Reading a nanobody interface on a DUF2190 family protein

The surface this nanobody covers belongs to a DUF2190 family protein from Romboutsia. It is a patch of strands and loops where acidic and basic side chains lie among aromatic rings, a leucine and a proline. All structures here are computed, and the effect of each mutation is deduced from how a model rates the interface, with nothing measured.

Target sequence: MARYIRKGDTVQKLNNTEQVILYGDVVKLSTRIGIAASTINPGEVGTVNIVGVYEIKAESDEVLAIGETVYLNESGNITKTVGNVVVGIAVEDKASGTPFARVKIG

Starting nanobody: QVQLVESGGGLVQPGGSLRLSCVDSRSSPSTIVMNWYRQAPGKERELVAALWRDGSTFYADSVKGRFTISRDNAKNTVYLQMRDLKPEDTAVYYCNLRNMARADDEPWGQGTQVTVSS

The two are predicted to dock like this:
Amino acid sequence: MARYIRKGDTVQKLNNTEQVILYGDVVKLSTRIGIAASTINPGEVGTVNIVGVYEIKAESDEVLAIGETVYLNESGNITKTVGNVVVGIAVEDKASGTPFARVKIG
Amino acid sequence: QVQLVESGGGLVQPGGSLRLSCVDSRSSPSTIVMNWYRQAPGKERELVAALWRDGSTFYADSVKGRFTISRDNAKNTVYLQMRDLKPEDTAVYYCNLRNMARADDEPWGQGTQVTVSS
């Protein structure tokens, strides 16, 4: 059984670290990611986008095709190598030698 | 309207050095990545270097070890230090800034010509 609450494009996230989360930063959310919708100081609760198309730093030597599942590696880069943090899918082809991927999260 | 002004190009002999500058008079603190591209006559524009807000960098293989991208935040200026220049580096060089408000590239400026020739 399920009851509708809201559209679910964002979550509220406590920054329990000592570092500032800047507007536009990739935020790890357990096995997923979000994108900070505002700057979130340590000890603050802030809004994180969990749905959308974003351009994110990527492994430059990888080729991506539209629809491929992509992950976030330990270097903070988009990769097609399977890992513990699932980002979403590539929404544009990516050639080798480019350090950006356009991906849909959520 | 965002306007990027590239400067610092010129004619230089092989092995020489140049430092390119890019001033964005309307840049936002939300800039995520700063890029340098180049385009030689009859060729497609190619990414040369990128500098992300967290300090990480990317360099095309053809320039790695010879070019360095950097930023002076107080001046809203991005630099491309080019060393050991080769004739193959001859091109118009363009800077490009991307921020959270835009997913697409901003309009290109006029660029700055670099010519490496004896």

Numbering runs sequentially along each chain, without an antibody scheme. Each variant is built on and compared with the reference, meaning the best design so far, which is initially the starting nanobody. Mutations are always in the binder.

1. After p.Asp54Gly and p.Phe58His in CDR2, how well is the binder predicted to bind? Probably less well than before. Glycine gives up the salt bridge that Asp54 makes with target Lys57. Histidine, smaller and more polar than phenylalanine, keeps target Pro99 but loses Ser60. Binder Val33 and Trp52 also leave target Phe100, and new CDR3 contacts with target Phe100 and Arg102 apparently do not compensate. Either mutation could be responsible.

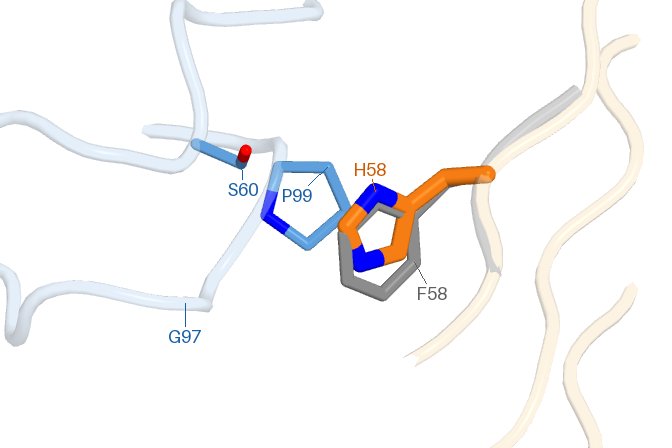
The p.Phe58His site near target Ser60, Gly97 and Pro99, with the old side chain gray, the new one orange and target residues blue. Dashes in these pictures mark polar contacts in a single prediction; some don't hold up in repeat predictions, and the text doesn't count them.

2. Do p.Arg98Tyr and p.Met100Val in CDR3 bring a predicted gain of affinity? No, they reduce it sharply. Tyrosine still lies against target Glu55 but lacks the charge to preserve arginine's salt bridge. Methionine spreads over target Tyr23, Gly24 and Ile35, whereas the short, branched valine reaches only Tyr23. Lost charge pairing and thinner packing may both matter.

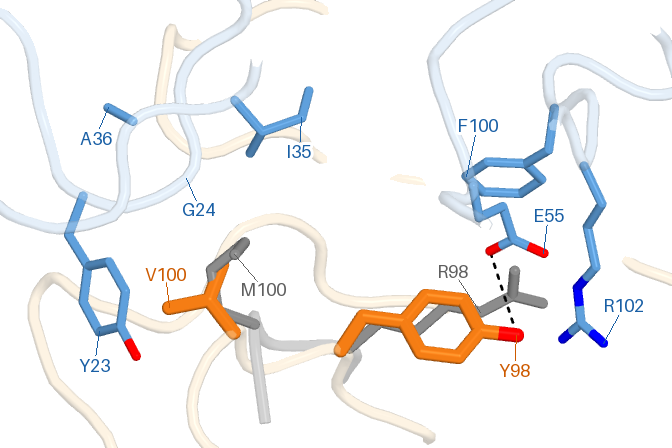
The p.Arg98Tyr and p.Met100Val sites with target Tyr23, Gly24, Ile35 and Glu55.

3. Do p.Asp54Glu, p.Phe58Leu and p.Arg98Asn make a better binder in the model? No, a much worse one, with no reliable placement on the target. In the reference, these positions pair with target Lys57, cover Ser60 and Pro99, and pair with Glu55, respectively. Glutamate retains its charge, but leucine has no flat ring and asparagine is short and neutral, so the last two are the likelier suspects.

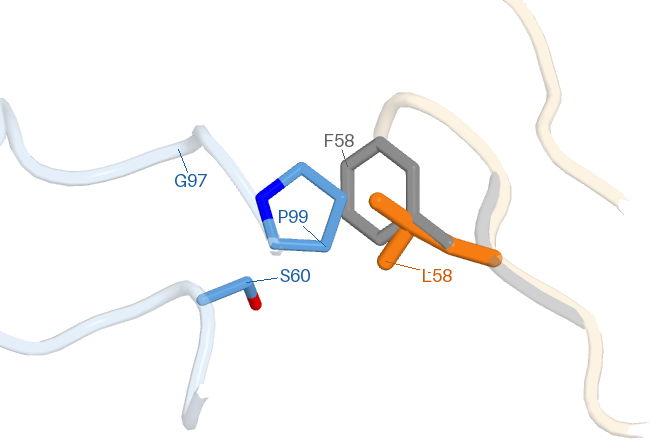
The p.Phe58Leu site, laid onto the reference pose, beside target Ser60, Gly97 and Pro99.

4. Does the variant with p.Arg53Asn and p.Arg98His show enhanced predicted affinity over the reference? No, it is greatly diminished, and the binding position becomes uncertain. Arg53 in CDR2 normally rests on target Leu22, hydrogen-bonds to the Tyr23 backbone and forms a salt bridge with Asp25. Neither asparagine nor the mostly neutral histidine matches arginine's reach and charge, which probably leaves target Asp25 and Glu55 without partners.

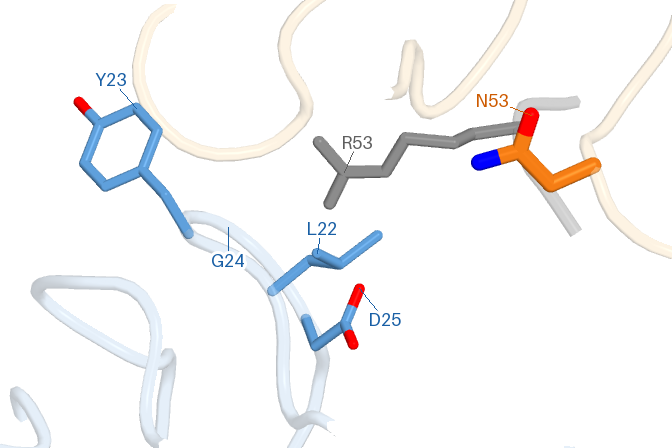
The p.Arg53Asn site with target Leu22, Tyr23, Gly24 and Asp25.

5. After p.Trp52Phe, p.Met100Pro and p.Glu106Asp, how well should the binder bind? Probably far less well than before. The smaller ring at CDR2 position 52 still meets target Lys57, Pro99 and Phe100. Proline only grazes the area around target Gly24 and Ile35, and position 106 has no stable contact either way. Binder Ser30 leaves target Tyr23 as Ala101 settles onto it. With contacts both gained and lost, the size of the drop is not readily explained.

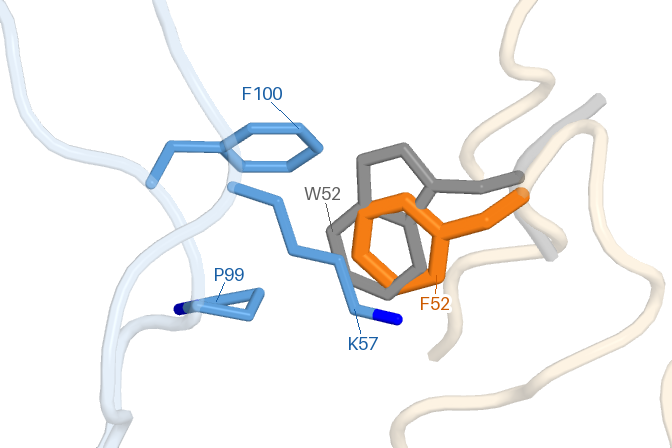
The p.Trp52Phe site among target Lys57, Pro99 and Phe100.

6. Are p.Asn99Ser and p.Met100Pro together a gain-of-affinity change in the model? Yes, predicted affinity improves. Position 99 makes no lasting contact before or after. Proline sits against target Tyr23 and Gly24 but gives up methionine's contact with Ile35. Added contact is therefore not the explanation. Proline restricts the backbone and may, alongside serine, hold CDR3 in a suitable shape. Its presence here also suggests that it does not by itself account for variant 5. This variant becomes the reference, carrying both mutations forward.

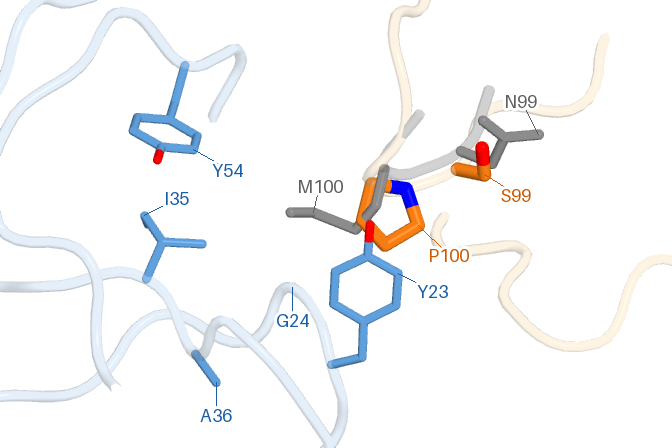
The p.Asn99Ser and p.Met100Pro sites near target Tyr23, Gly24 and Ile35.

7. Do p.Ser56Tyr and p.Ala101Ile make this a better binder by prediction? No, a far worse one. In CDR2, serine's hydrogen bond to target Lys57 gives way to packing by a bulky ring. Isoleucine, like alanine, only brushes target Tyr23. Framework Leu47 loses touch with target Phe100, and binder Asp104 loses its salt bridge to target Arg102. The added bulk may disturb the fit, though the contacts do not show how.

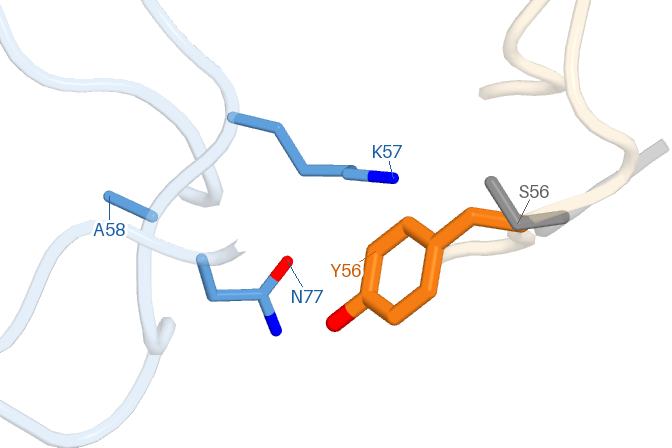
The p.Ser56Tyr site beside target Lys57, Ala58 and Asn77.

8. Does the variant with p.Ile32Tyr and p.Pro100Gly have higher computed affinity than the reference? No, much lower. In CDR1, isoleucine's faint contact with target Gly24 is exchanged for a hydrogen bond from tyrosine to the Lys57 backbone. Glycine, however, hardly meets target Tyr23 and Gly24, where proline fits closely. Binder Asp105 takes over from Asp104 at target Arg102. A looser CDR3 could plausibly outweigh the new hydrogen bond.

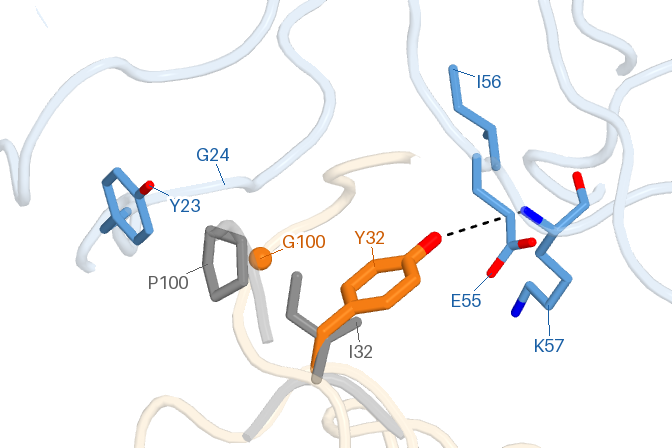
The p.Ile32Tyr and p.Pro100Gly sites with target Tyr23, Gly24 and Lys57.

9. After p.Ser30Ile, p.Arg53Leu and p.Asp104Asn, what binding does the model expect? Probably much weaker than before, and it finds no convincing pose. Ser30 in the reference only skims target Tyr23. Leucine at 53 might suit target Leu22, but its side chain cannot hydrogen-bond to Tyr23 or pair with Asp25. Asparagine at 104 also removes the charge facing target Arg102. Losing Arg53 is a plausible cause, though it is not tested alone.

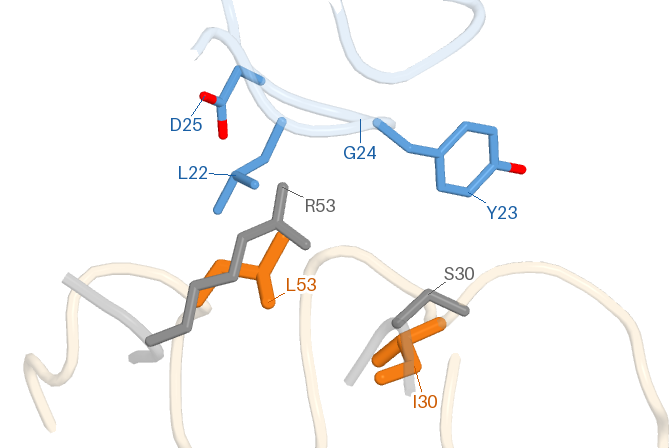
The p.Ser30Ile and p.Arg53Leu sites near target Leu22, Tyr23 and Asp25.

10. Do p.Asn35Arg and p.Asp54Glu yield a predicted gain of affinity? No, it is essentially unchanged. Asn35 in CDR1 scarcely reaches target Phe100, whereas arginine lies against it and forms a salt bridge with Glu55. Glutamate at 54 maintains the pairing with target Lys57. Meanwhile binder Arg98 loses its bridge to Glu55, and Val33 and Trp52 come off Phe100. The new arginine seems to replace existing interactions rather than add to them. The reference stays as it is.

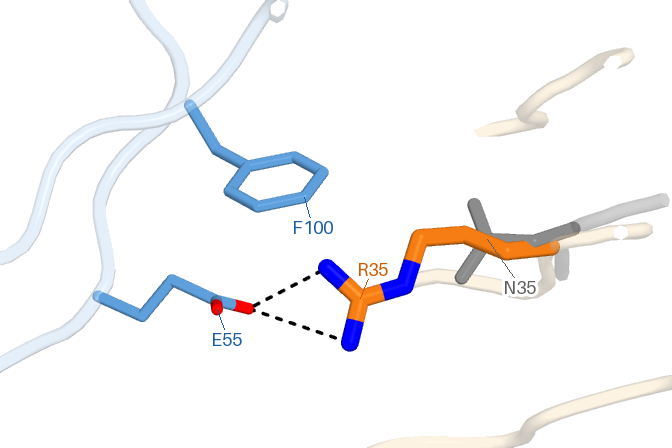
The p.Asn35Arg site with target Glu55 and Phe100.

11. Do p.Ser30Gly, p.Ser56Ala and p.Ala101Arg make a better binder in the model? Yes, they do. Glycine drops a marginal contact with target Tyr23, which position 101 still only grazes. Alanine nestles against target Lys57 in place of serine's hydrogen bond, so that bond appears dispensable. Binder Asp104 loses its salt bridge to target Arg102, and the binder's own Arg102 comes near that like charge. These contacts do not explain the gain, and no single mutation can be credited. All three pass into the new reference.

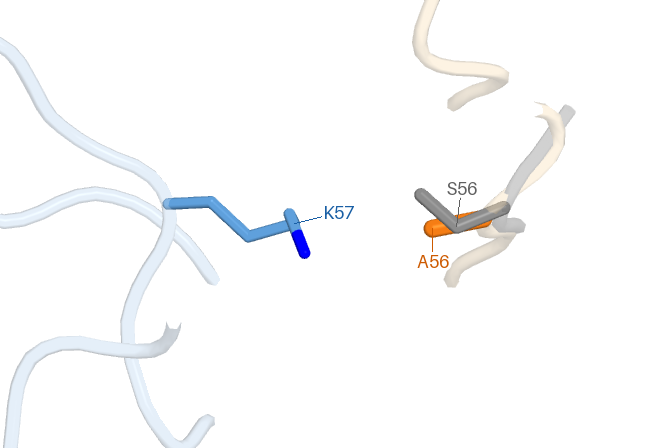
The p.Ser56Ala site beside target Lys57.

12. Does the variant with p.Asn35Ile and p.Pro100Tyr show enhanced modelled affinity over the reference? No, it is strongly diminished. Isoleucine makes firmer contact with target Phe100 than asparagine does. Tyrosine keeps target Tyr23 and Gly24, adds Ile35 and Tyr54, and hydrogen-bonds to Asn49, while binder Phe58 slips off target Gly97. The richer contacts do not account for the result. Losing proline's backbone restraint may cost more than they return.

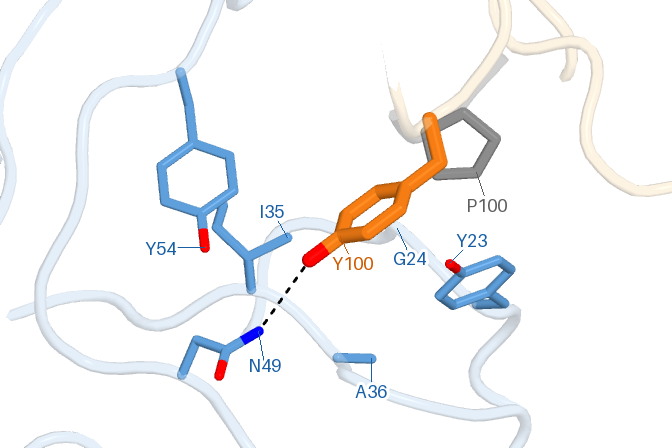
The p.Pro100Tyr site among target Tyr23, Gly24, Ile35, Asn49 and Tyr54.

13. After p.Arg98Leu and p.Arg101Asp, how well is the binder expected to bind? Probably far less well, with no dependable pose. In the reference, Arg98 pairs with target Glu55 and lies against Phe100. Leucine could offer nonpolar contact but no charge. Arg101 only brushes target Tyr23, yet aspartate there makes CDR3 more negative still, which may be unfavorable near the target's acids.

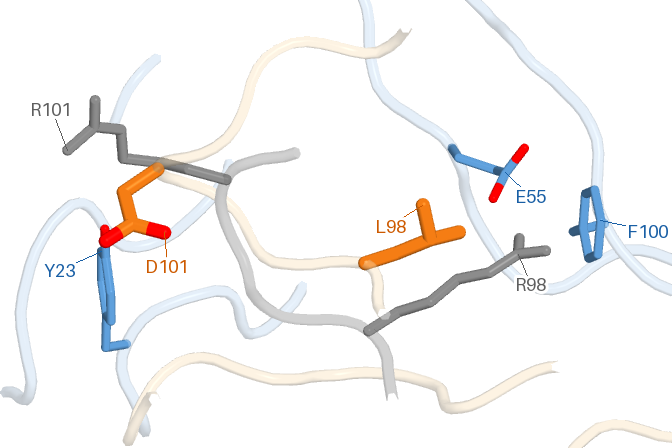
The p.Arg98Leu and p.Arg101Asp sites with target Tyr23, Glu55 and Phe100.

14. Do p.Trp52Phe, p.Pro100Met and p.Arg101Val amount to a computed gain of affinity? No, they reduce it greatly. Phenylalanine keeps target Lys57 and Pro99 but loses Phe100. Methionine does not recover its original packing and merely skims target Tyr54, while valine rests on Tyr23. Binder Val33 and Ala56 also lose their contacts with target Phe100 and Lys57. The smaller ring and a more flexible CDR3 may together unsettle the fit.

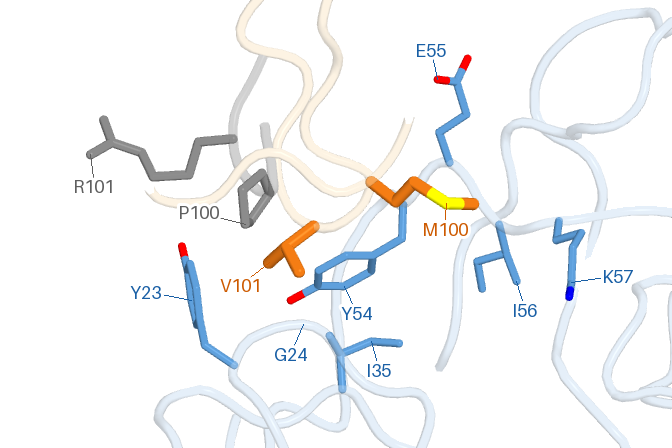
The p.Pro100Met and p.Arg101Val sites, with the old binder laid onto the new pose, near target Tyr23, Gly24 and Tyr54.

15. Do p.Trp52Gln and p.Arg53Ile make this a better binder by prediction? No, a much worse one that the model cannot place with confidence. Glutamine lacks the broad ring that spans target Lys57, Pro99 and Phe100. Isoleucine cannot reproduce arginine's polar contacts with the target's Tyr23 backbone and Asp25. These neighboring mutations probably strip CDR2 of much of its grip.

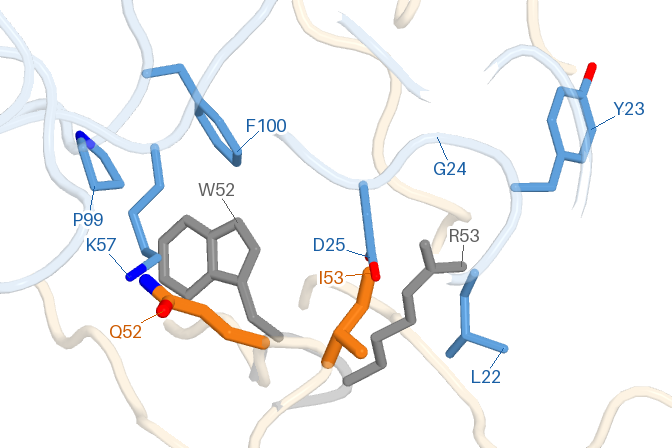
The p.Trp52Gln and p.Arg53Ile sites, laid onto the reference pose, with target Tyr23, Asp25, Lys57, Pro99 and Phe100.

16. Does the variant with p.Val33Leu, p.Arg98Asn and p.Pro100Tyr exceed the reference in predicted affinity? No, it falls far short, and the binder shifts on the target. Leucine in CDR1 keeps valine's contact with target Phe100. Asparagine offers target Glu55 a hydrogen bond in place of a salt bridge and no longer meets Phe100. Tyrosine keeps target Tyr23 but trades Gly24 for Ile35 and Tyr54. A neutral partner for Glu55 may be insufficient, although proline is lost too.

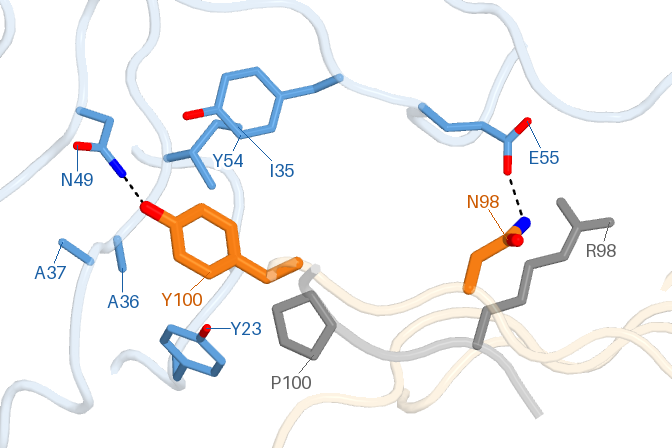
The p.Arg98Asn and p.Pro100Tyr sites with target Tyr23, Ile35, Tyr54 and Glu55.

17. After p.Phe58Tyr, p.Arg98Pro and p.Arg102Gly, how well should the binder bind? Probably much less well than before, and its placement is unresolved. Tyrosine adds a hydroxyl to the ring covering target Ser60, Gly97 and Pro99. Glycine removes the like charge near target Arg102, which might be expected to help. Proline at 98, however, cannot pair with target Glu55 and may distort the base of CDR3, making it the likeliest cause.

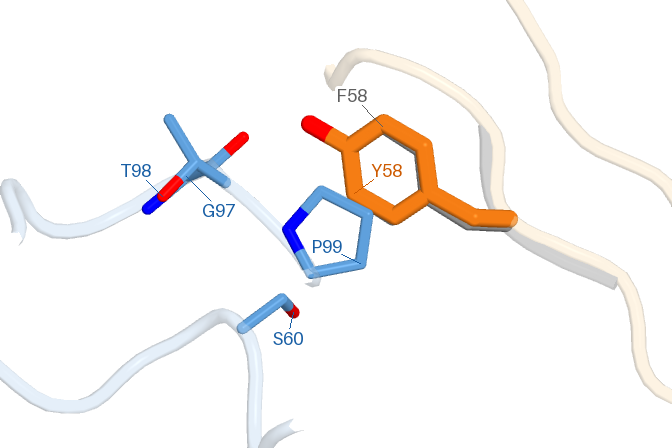
The p.Phe58Tyr site, laid onto the reference pose, beside target Ser60, Gly97 and Pro99.

18. Are p.Asn35Ile, p.Trp52Val and p.Phe58Val a gain-of-affinity combination in the model? No, predicted affinity falls steeply, and no trustworthy pose emerges. Position 35 has only slight contact with target Phe100 in the reference, but the rings at 52 and 58 together cover target Lys57, Ser60, Gly97, Pro99 and Phe100. Valines stay hydrophobic but are probably too small to span this surface.

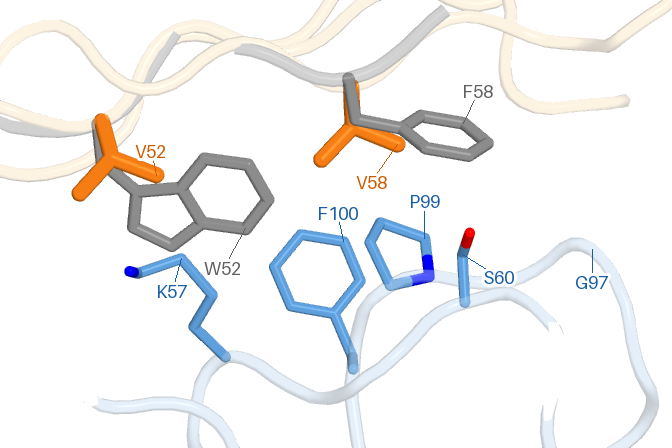
The p.Trp52Val and p.Phe58Val sites, laid onto the reference pose, with target Lys57, Ser60, Gly97, Pro99 and Phe100.

19. Do p.Phe58Leu and p.Arg101Lys make a better binder in the prediction? No, a far worse one. Lysine preserves the charge and the faint contact with target Tyr23. Leucine holds target Pro99 but loses Ser60 and Gly97. Binder Val33 and Trp52 leave target Phe100, as in variant 1, and Ala56 leaves Lys57. This suggests that Phe58 helps seat its neighbors, though lysine's contribution cannot be excluded.

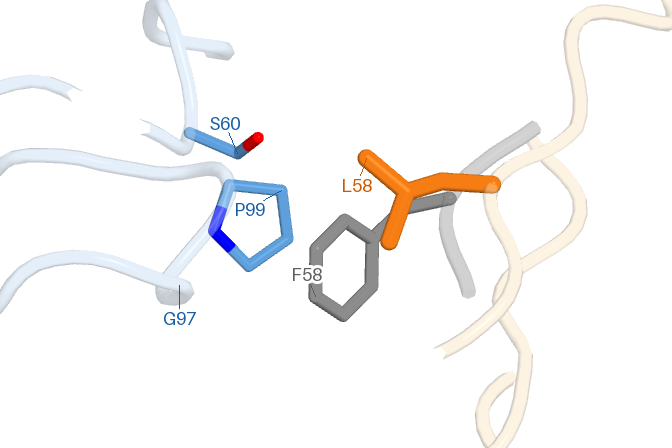
The p.Phe58Leu site near target Ser60, Gly97 and Pro99.

The best design is variant 11, which carries p.Ser30Gly, p.Ser56Ala, p.Asn99Ser, p.Met100Pro and p.Ala101Arg. It ranks far above the start, and its interface is predicted with confidence.

Final nanobody: QVQLVESGGGLVQPGGSLRLSCVDSRSSPGTIVMNWYRQAPGKERELVAALWRDGATFYADSVKGRFTISRDNAKNTVYLQMRDLKPEDTAVYYCNLRSPRRADDEPWGQGTQVTVSS

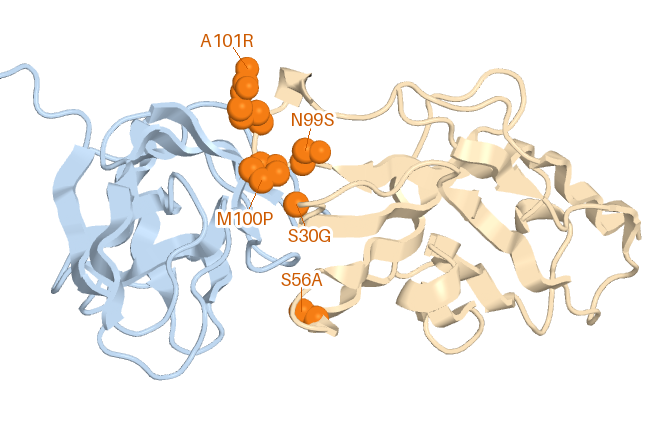
The final complex, with the target pale blue, the binder pale orange and side chains that differ from the start as orange spheres.

What does this target want from a binder? The predictions favor long, positive side chains facing its acids: Arg53 at target Asp25 and the Tyr23 backbone, and Arg98 at target Glu55. They favor broad aromatic rings, Trp52 and Phe58, over the target's Pro99 region, supported by nonpolar Val33 on target Phe100 and Leu47 on Pro99. Small Ala56 suits target Lys57, and compact, rigid Pro100 suits target Tyr23 and Gly24.

Because mutations always come in groups, these preferences are inferences. The predictions argue against neutralizing Arg53 or Arg98, shrinking the rings at 52 and 58, placing a bulky ring at 56, or replacing Pro100 once it is established. Extra contacts alone do not earn a better prediction on this surface.